The target is RNA 2',3'-cyclic phosphodiesterase from an unclassified Candidatus Omnitrophota bacterium.

Target sequence: MLLVLHFTLMYSETLRTFIAIELSEELRQELRKLQQELKQSNIDAKWVKSENIHLTLKFLGNIDLNQIEQTKNILKETSRQVKPFHLHLSGVGAFPKLDYPRVLWVGVDEGENETTEIAKRLEEDLEKIGFQKENRPFSPHLTLARIHGSKNKDKLKSLIQQTTFISKNKTYVDKVTLFKSTLTPKGSIYNIIHQQPLFIV

Starting nanobody, numbered sequentially along the chain: QVQLVESGGGLVQPGGSLRLSCAASRSISGGYEVGWYRQAPGKERESVASHLDGDPAYYADSVKGRFTISRDNAKNTVYLQMNSLKPEDTAVYYCTTLNITRLPASWGQGTQVTVSS

A model of the two together, with the target as the first chain:
């Protein structure tokens, strides 16, 4: 009885995971200032803690320990195909539209091609281990907030339209990271499962 | 490329209940935010409920305590349980999915809900 219960708990354990590129502290500070400006709209939103802002490459969802190990191996292979690069941020907007926003984002200009290539390779290799491949184009961006309603959406729209965001700093991207996400009453906590260095020339 | 088909709409008296279903043609796990929007005649489309897998659900103030969003990832199906319906809930209800790394968002064709005596 005890052994069967223990095996069942181990077999059913999953972690909510995603693959992302981390930002430098300097870029996180710039994004924190941008968030404070946009918060003046009083939009009803859940704001991403600035230490949690990242460039998501792939959401994996709830995966088990075996899938985690397979993903680490895929990250190792993908990293051999892409050299380190610089990431520069530009632009502020909302998905799906500024008129009924759900997600506030910051865009990527320098590093867009490299991040897209990594995302494409991950889709191909993750499909081989059973993850459904996304065929739509990858949209590199960083999430600032998730919007919960329409209160003050016109004030937010006006602030975004008046805002020109171009980051002063760049991030040197030399690794790709597998995170687990845990929801707590104080918000999401991200823990690193694995950091994979990119190929160094 | 996610196709969404809503069902379960219809005519119901005030105080009644309906359960809307939304069948997705592909997996909706792993970073998909699912949601229900509605649009009444002459009004803008508005968010009713949304759920990001692994997070708490969000509800518009006008439906809190009456509506419940849920999903069954194994069946690729999203549900909206609507209780204590009011005439002001009359609208076309749309299912939507959004994976923020992959645009555009997907929308269903809508299902009519009419609350009248």

All structures and binding effects here are computed, and none has been tested experimentally.

The binder's Arg102, in CDR3, forms a salt bridge with target Glu123, packs against Glu134, Arg136 and Phe138, and hydrogen-bonds to the Arg136 backbone. Is changing arginine 102 to glycine predicted to strengthen binding? No, it appears weaker. Glycine only grazes target His141, so the lost side-chain contacts probably matter. The starting design remains the baseline, which is replaced only when a step beats it.

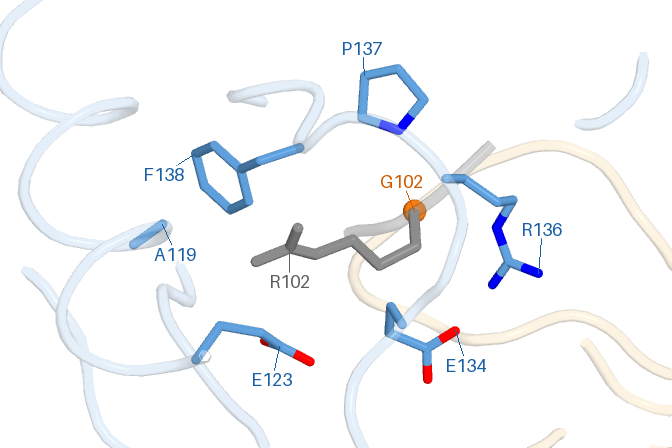
Arginine 102 to glycine near target Glu123 and Arg136, with the old side chain gray, the new residue orange and the target blue. Here and below, any dashes link polar atoms that lie close in one sampled model; the text follows the consensus of the predictions, so the two can differ.

Does changing the same arginine 102 to lysine make the predicted association less stable? Yes, it becomes less stable. Lysine keeps the salt bridge and similar packing but loses the bond to the target's Arg136 backbone, suggesting that positive charge alone is insufficient.

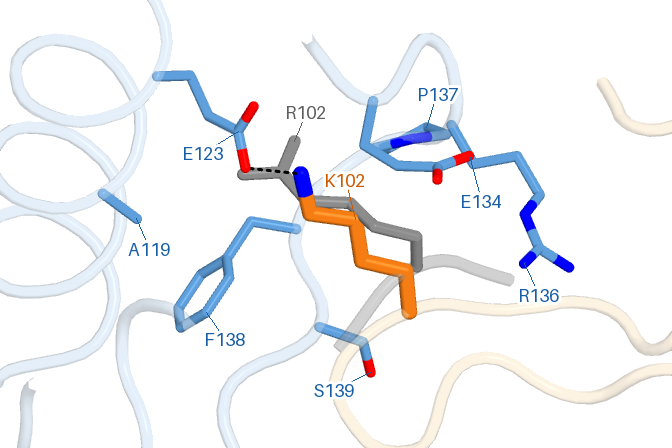
Arginine 102 to lysine near target Glu123, Arg136 and Phe138.

The binder's Thr101, in CDR3, rests against target Thr56 and Phe138 and shares a backbone hydrogen bond with Ser139. Is threonine 101 to valine positive, negative or null for predicted affinity? Positive, most likely. Valine keeps the packing, though not the bond. Replacing a hydroxyl with a methyl probably suits the aromatic surroundings. Val101 joins the baseline.

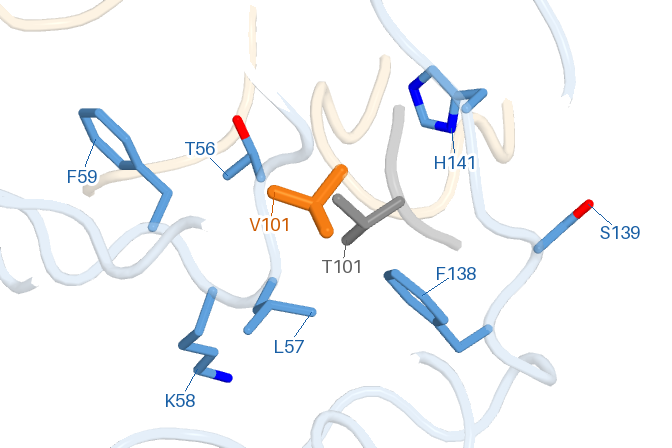
Threonine 101 to valine near target Thr56, Phe59 and Phe138.

The binder's Asn99, also in CDR3, hydrogen-bonds to target Glu134. Would ordering asparagine 99 to arginine be expected to give a better binder? No, a far worse one. No reliable bound arrangement emerges. Arginine could complement glutamate in principle, but may be too long here.

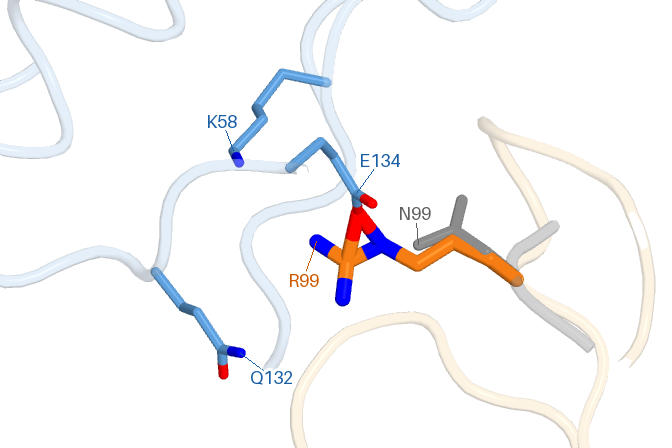
Asparagine 99 to arginine near target Lys58, Gln132 and Glu134.

The binder's Glu33, in CDR1, forms a salt bridge with Arg146 on a target strand. Which is predicted to bind more strongly, glutamate 33 to alanine or the baseline? The baseline, by a wide margin. The variant cannot be placed confidently, suggesting that this acid helps anchor the complex.

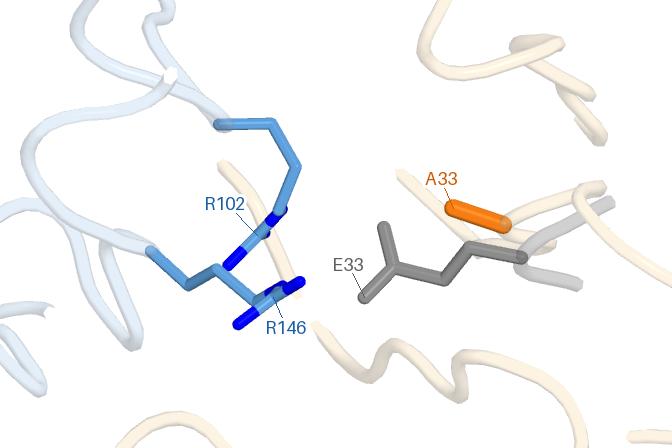
Glutamate 33 to alanine near target Arg102 and Arg146.

The next step combines arginine 26 to lysine, glutamate 33 to arginine and arginine 102 to lysine. In CDR1, the binder's Arg26 bonds to target Gln132, Lys133 and Glu134, while its Glu33 pairs with target Arg146 and its Arg102 with target Glu123. True or false: predicted binding falls below the baseline. True, far below, with no dependable model of the complex. Repulsion between the new Arg33 and target Arg146 is plausible, but the changes cannot be separated.

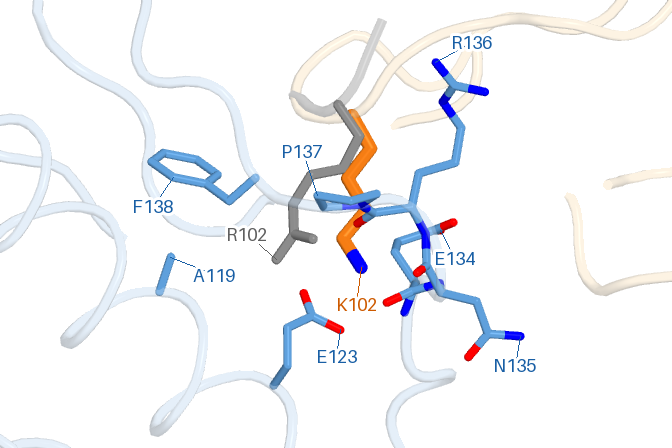
Arginine 102 to lysine, with the variant overlaid on the earlier design's pose, near target Glu123 and Arg136.

Consider arginine 26 to glutamine, leucine 52 to glutamate and asparagine 99 to aspartate. The binder's Arg26 and Asn99 both bond to target Glu134, and Leu52, in CDR2, brushes target Arg16 and Arg146. Is this variant predicted to bind more strongly? No, it appears weaker. Gln26 only skims target Gln132. Glu52 pairs with target Arg146, but Glu33 loses that partner. Asp99 gains a salt bridge to target Arg136 while sitting near the like-charged Glu134. The new charge pairs may not repay these costs.

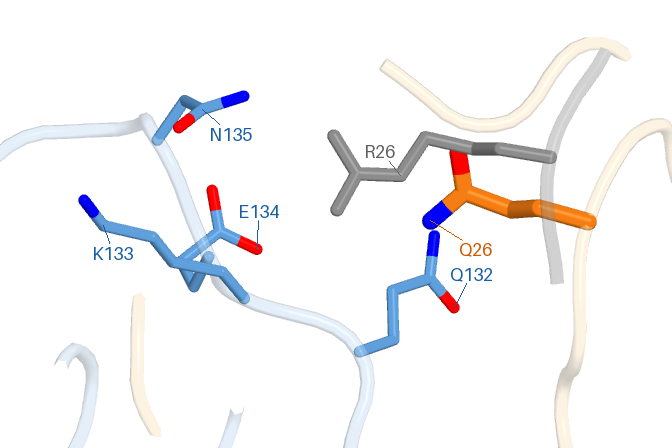
Arginine 26 to glutamine near target Gln132, Lys133 and Glu134.

The binder's Tyr32, in CDR1, hydrogen-bonds to target Glu134, its Leu52 lightly meets Arg16 and Arg146, and its Leu103, in CDR3, lies against Phe95, Val103 and His141. Do tyrosine 32 to valine, leucine 52 to alanine and leucine 103 to asparagine together destabilize the modeled association? Yes, it is less stable. Val32 has no lasting contact, Ala52 meets target Arg146, and Asn103 retains only Phe95. Either the lost hydrogen bond or the reduced hydrophobic packing could contribute.

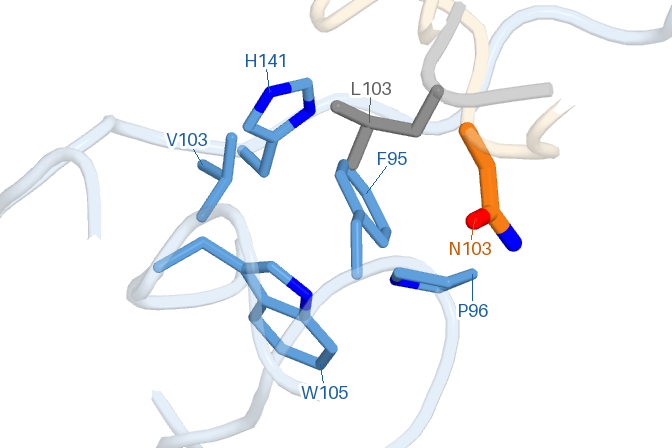
Leucine 103 to asparagine near target Phe95, Val103, Trp105 and His141.

The binder's Pro56, in CDR2, leans on target Leu183. Rate proline 56 to serine as positive, negative or null for predicted affinity. Null, most likely. Serine only grazes target Lys46 and Leu183, so proline's contact seems dispensable. The baseline keeps proline.

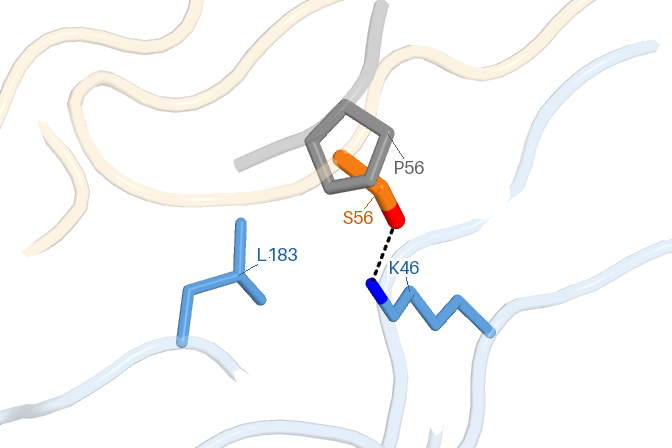
Proline 56 to serine near target Lys46 and Leu183.

In CDR3, the binder's Leu98 contacts target Phe95 and Arg102, its own Arg102 pairs with target Glu123, and its Pro104 touches target Arg136. Would ordering leucine 98 to isoleucine, arginine 102 to glutamine and proline 104 to glutamate together be expected to give a better binder? Yes, a better one. Ile98 keeps the same partners, and Glu104 lies against target Arg136 despite the nearby Glu134. Gln102 gives up the salt bridge but packs on target Glu134 and Arg136 and hydrogen-bonds to Arg136 and the Phe138 backbone. Bonding to this loop may matter more than charge, though no single change can be credited. All three enter the baseline.

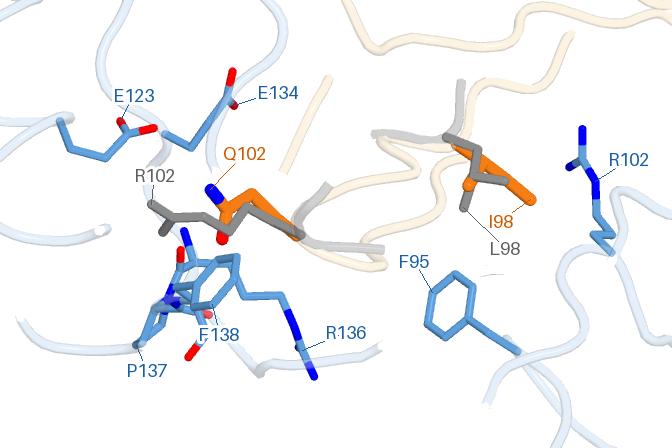
Arginine 102 to glutamine and leucine 98 to isoleucine near target Phe95, Arg102, Arg136 and Phe138.

The backbone of the binder's Ile100, in CDR3, hydrogen-bonds to target His141. Rank isoleucine 100 to leucine against the baseline: which is predicted to bind more strongly? The variant appears stronger. Leucine keeps the bond and reaches target Arg146, while binder Ile98 gains contact with target Val103. The different branching probably fits better, and Leu100 is carried forward.

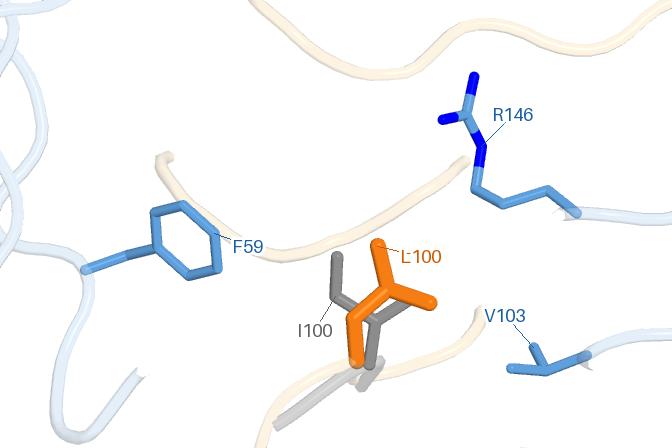
Isoleucine 100 to leucine near target Phe59, Val103 and Arg146.

The binder's Ser27, in CDR1, hydrogen-bonds through its backbone to target Gln132. True or false: with serine 27 to histidine, predicted binding falls below the baseline. False; it appears just as good. Histidine packs against target Gln132 and bonds to Glu134, while binder Arg26 loses its bond to Gln132, perhaps an even trade. Serine stays.

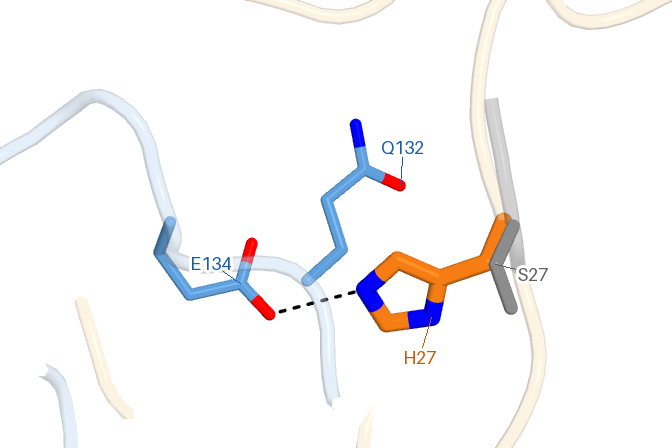
Serine 27 to histidine near target Gln132 and Glu134.

The binder's Arg26 hydrogen-bonds to target Gln132 and the Lys133 backbone and forms a salt bridge with Glu134. Is the arginine 26 to leucine variant predicted to bind more strongly? No, it appears comparable. Leucine keeps just a faint contact with Gln132, so these polar bonds seem to add little, perhaps because water competes for them. The baseline keeps arginine.

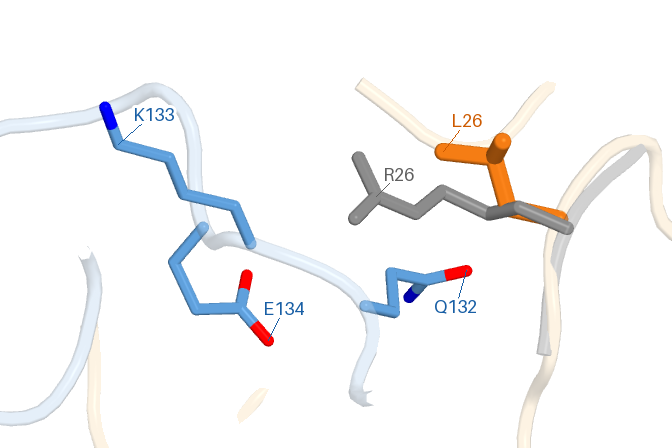
Arginine 26 to leucine near target Gln132, Lys133 and Glu134.

The binder's Glu104 lies against target Arg136. Does glutamate 104 to aspartate make the predicted association less stable? No, stability is about the same. The shorter acid keeps that contact, so length seems unimportant. Glutamate stays.

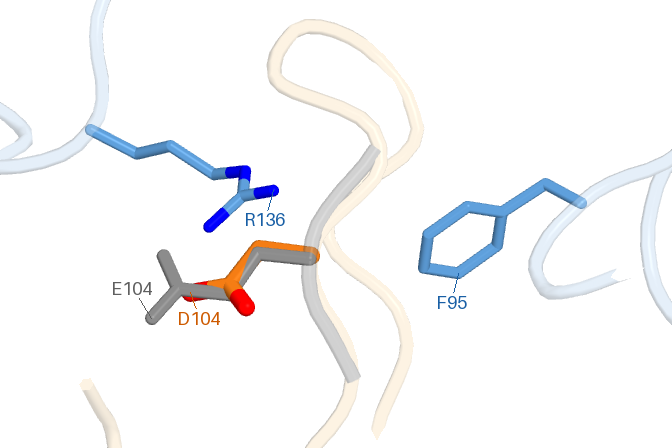
Glutamate 104 to aspartate near target Phe95 and Arg136.

In CDR2, the binder's Asp53 bonds through its backbone to target Arg16, and its Tyr58 bonds to Asp44 and packs against His148. Its Leu103 touches target Phe95, Val103, Trp105 and His141. Are aspartate 53 to isoleucine, tyrosine 58 to serine and leucine 103 to serine together positive, negative or null for predicted affinity? Strongly negative, most likely. Ile53 merely packs against target Arg16, Ser58 bonds to Lys46 and His148, and Ser103 keeps only Phe95. Uncovering the hydrophobic patch is a plausible cause, though it is not isolated.

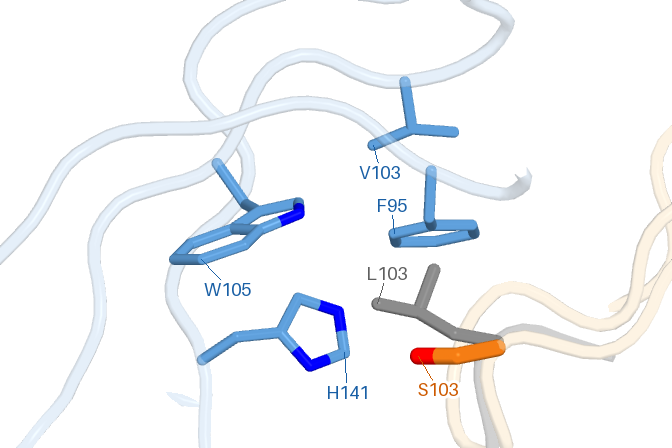
Leucine 103 to serine near target Phe95, Val103, Trp105 and His141.

With the binder's Asp53 backbone bonded to target Arg16, would ordering aspartate 53 to glutamine be expected to give a better binder? No, an equivalent one. The backbone bond survives, which probably explains why the charge matters little. Aspartate stays.

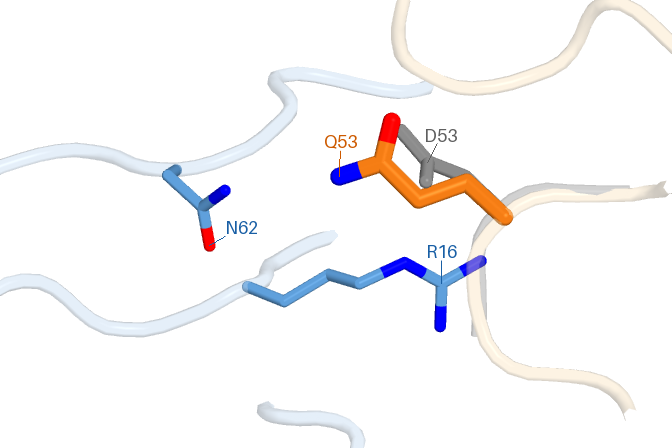
Aspartate 53 to glutamine near target Arg16 and Asn62.

The backbone of the binder's Gly54, in CDR2, hydrogen-bonds to target Ser188. Which is predicted to bind more strongly, glycine 54 to aspartate or the baseline? Neither; they look equivalent. Asp54 touches target Leu183 instead, and binder Asp53 swaps its backbone bond to target Arg16 for a salt bridge. These exchanges may cancel, and glycine stays.

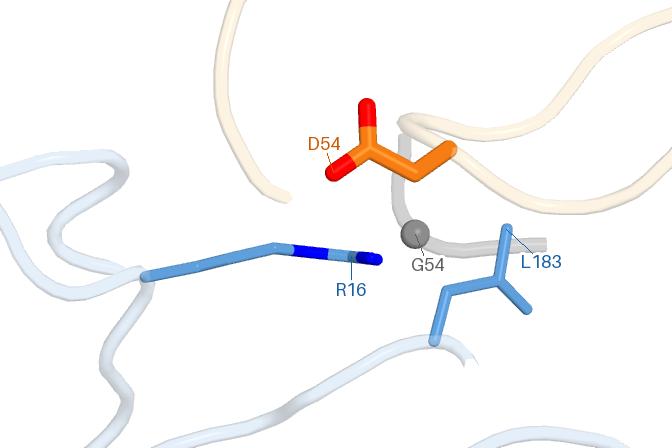
Glycine 54 to aspartate near target Arg16 and Leu183.

The best design carries Ile98, Leu100, Val101, Gln102 and Glu104, all in CDR3. It has a confidently modeled interface and is predicted to bind far better than the starting nanobody.

Final sequence: QVQLVESGGGLVQPGGSLRLSCAASRSISGGYEVGWYRQAPGKERESVASHLDGDPAYYADSVKGRFTISRDNAKNTVYLQMNSLKPEDTAVYYCTTINLVQLEASWGQGTQVTVSS

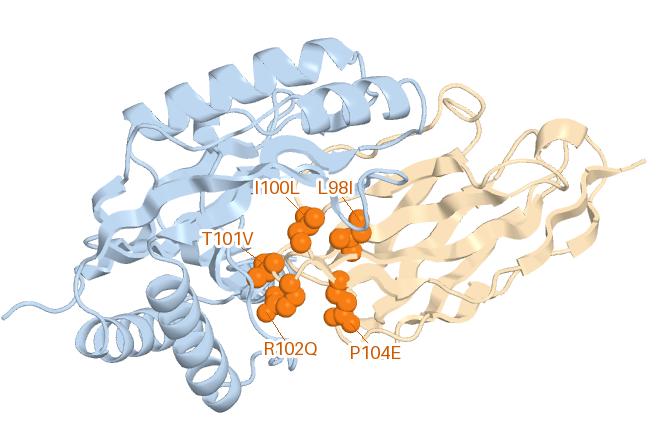
The whole final complex, with the target pale blue, the binder pale orange and the side chains that differ from the start as orange spheres.

The predictions favor a largely hydrophobic CDR3: leucine at binder position 100 against target Arg146, valine at 101 against Phe59 and Phe138, and, on evidence from combined changes, isoleucine at 98 and leucine at 103 over the patch around Phe95 and Val103. They also favor polar anchors, with binder Glu33 facing target Arg146 and binder Asn99 bonding to target Glu134. Along the target's Glu134 to Phe138 loop, glutamine at binder position 102 works in combination, and either acid serves at 104.

Binder positions 26, 27, 53, 54 and 56 tolerate the single changes tried, without predicted gain. The models argue against removing the acid at 33, placing arginine at 99, or using glycine or lysine at 102, and less directly against small polar residues at 103.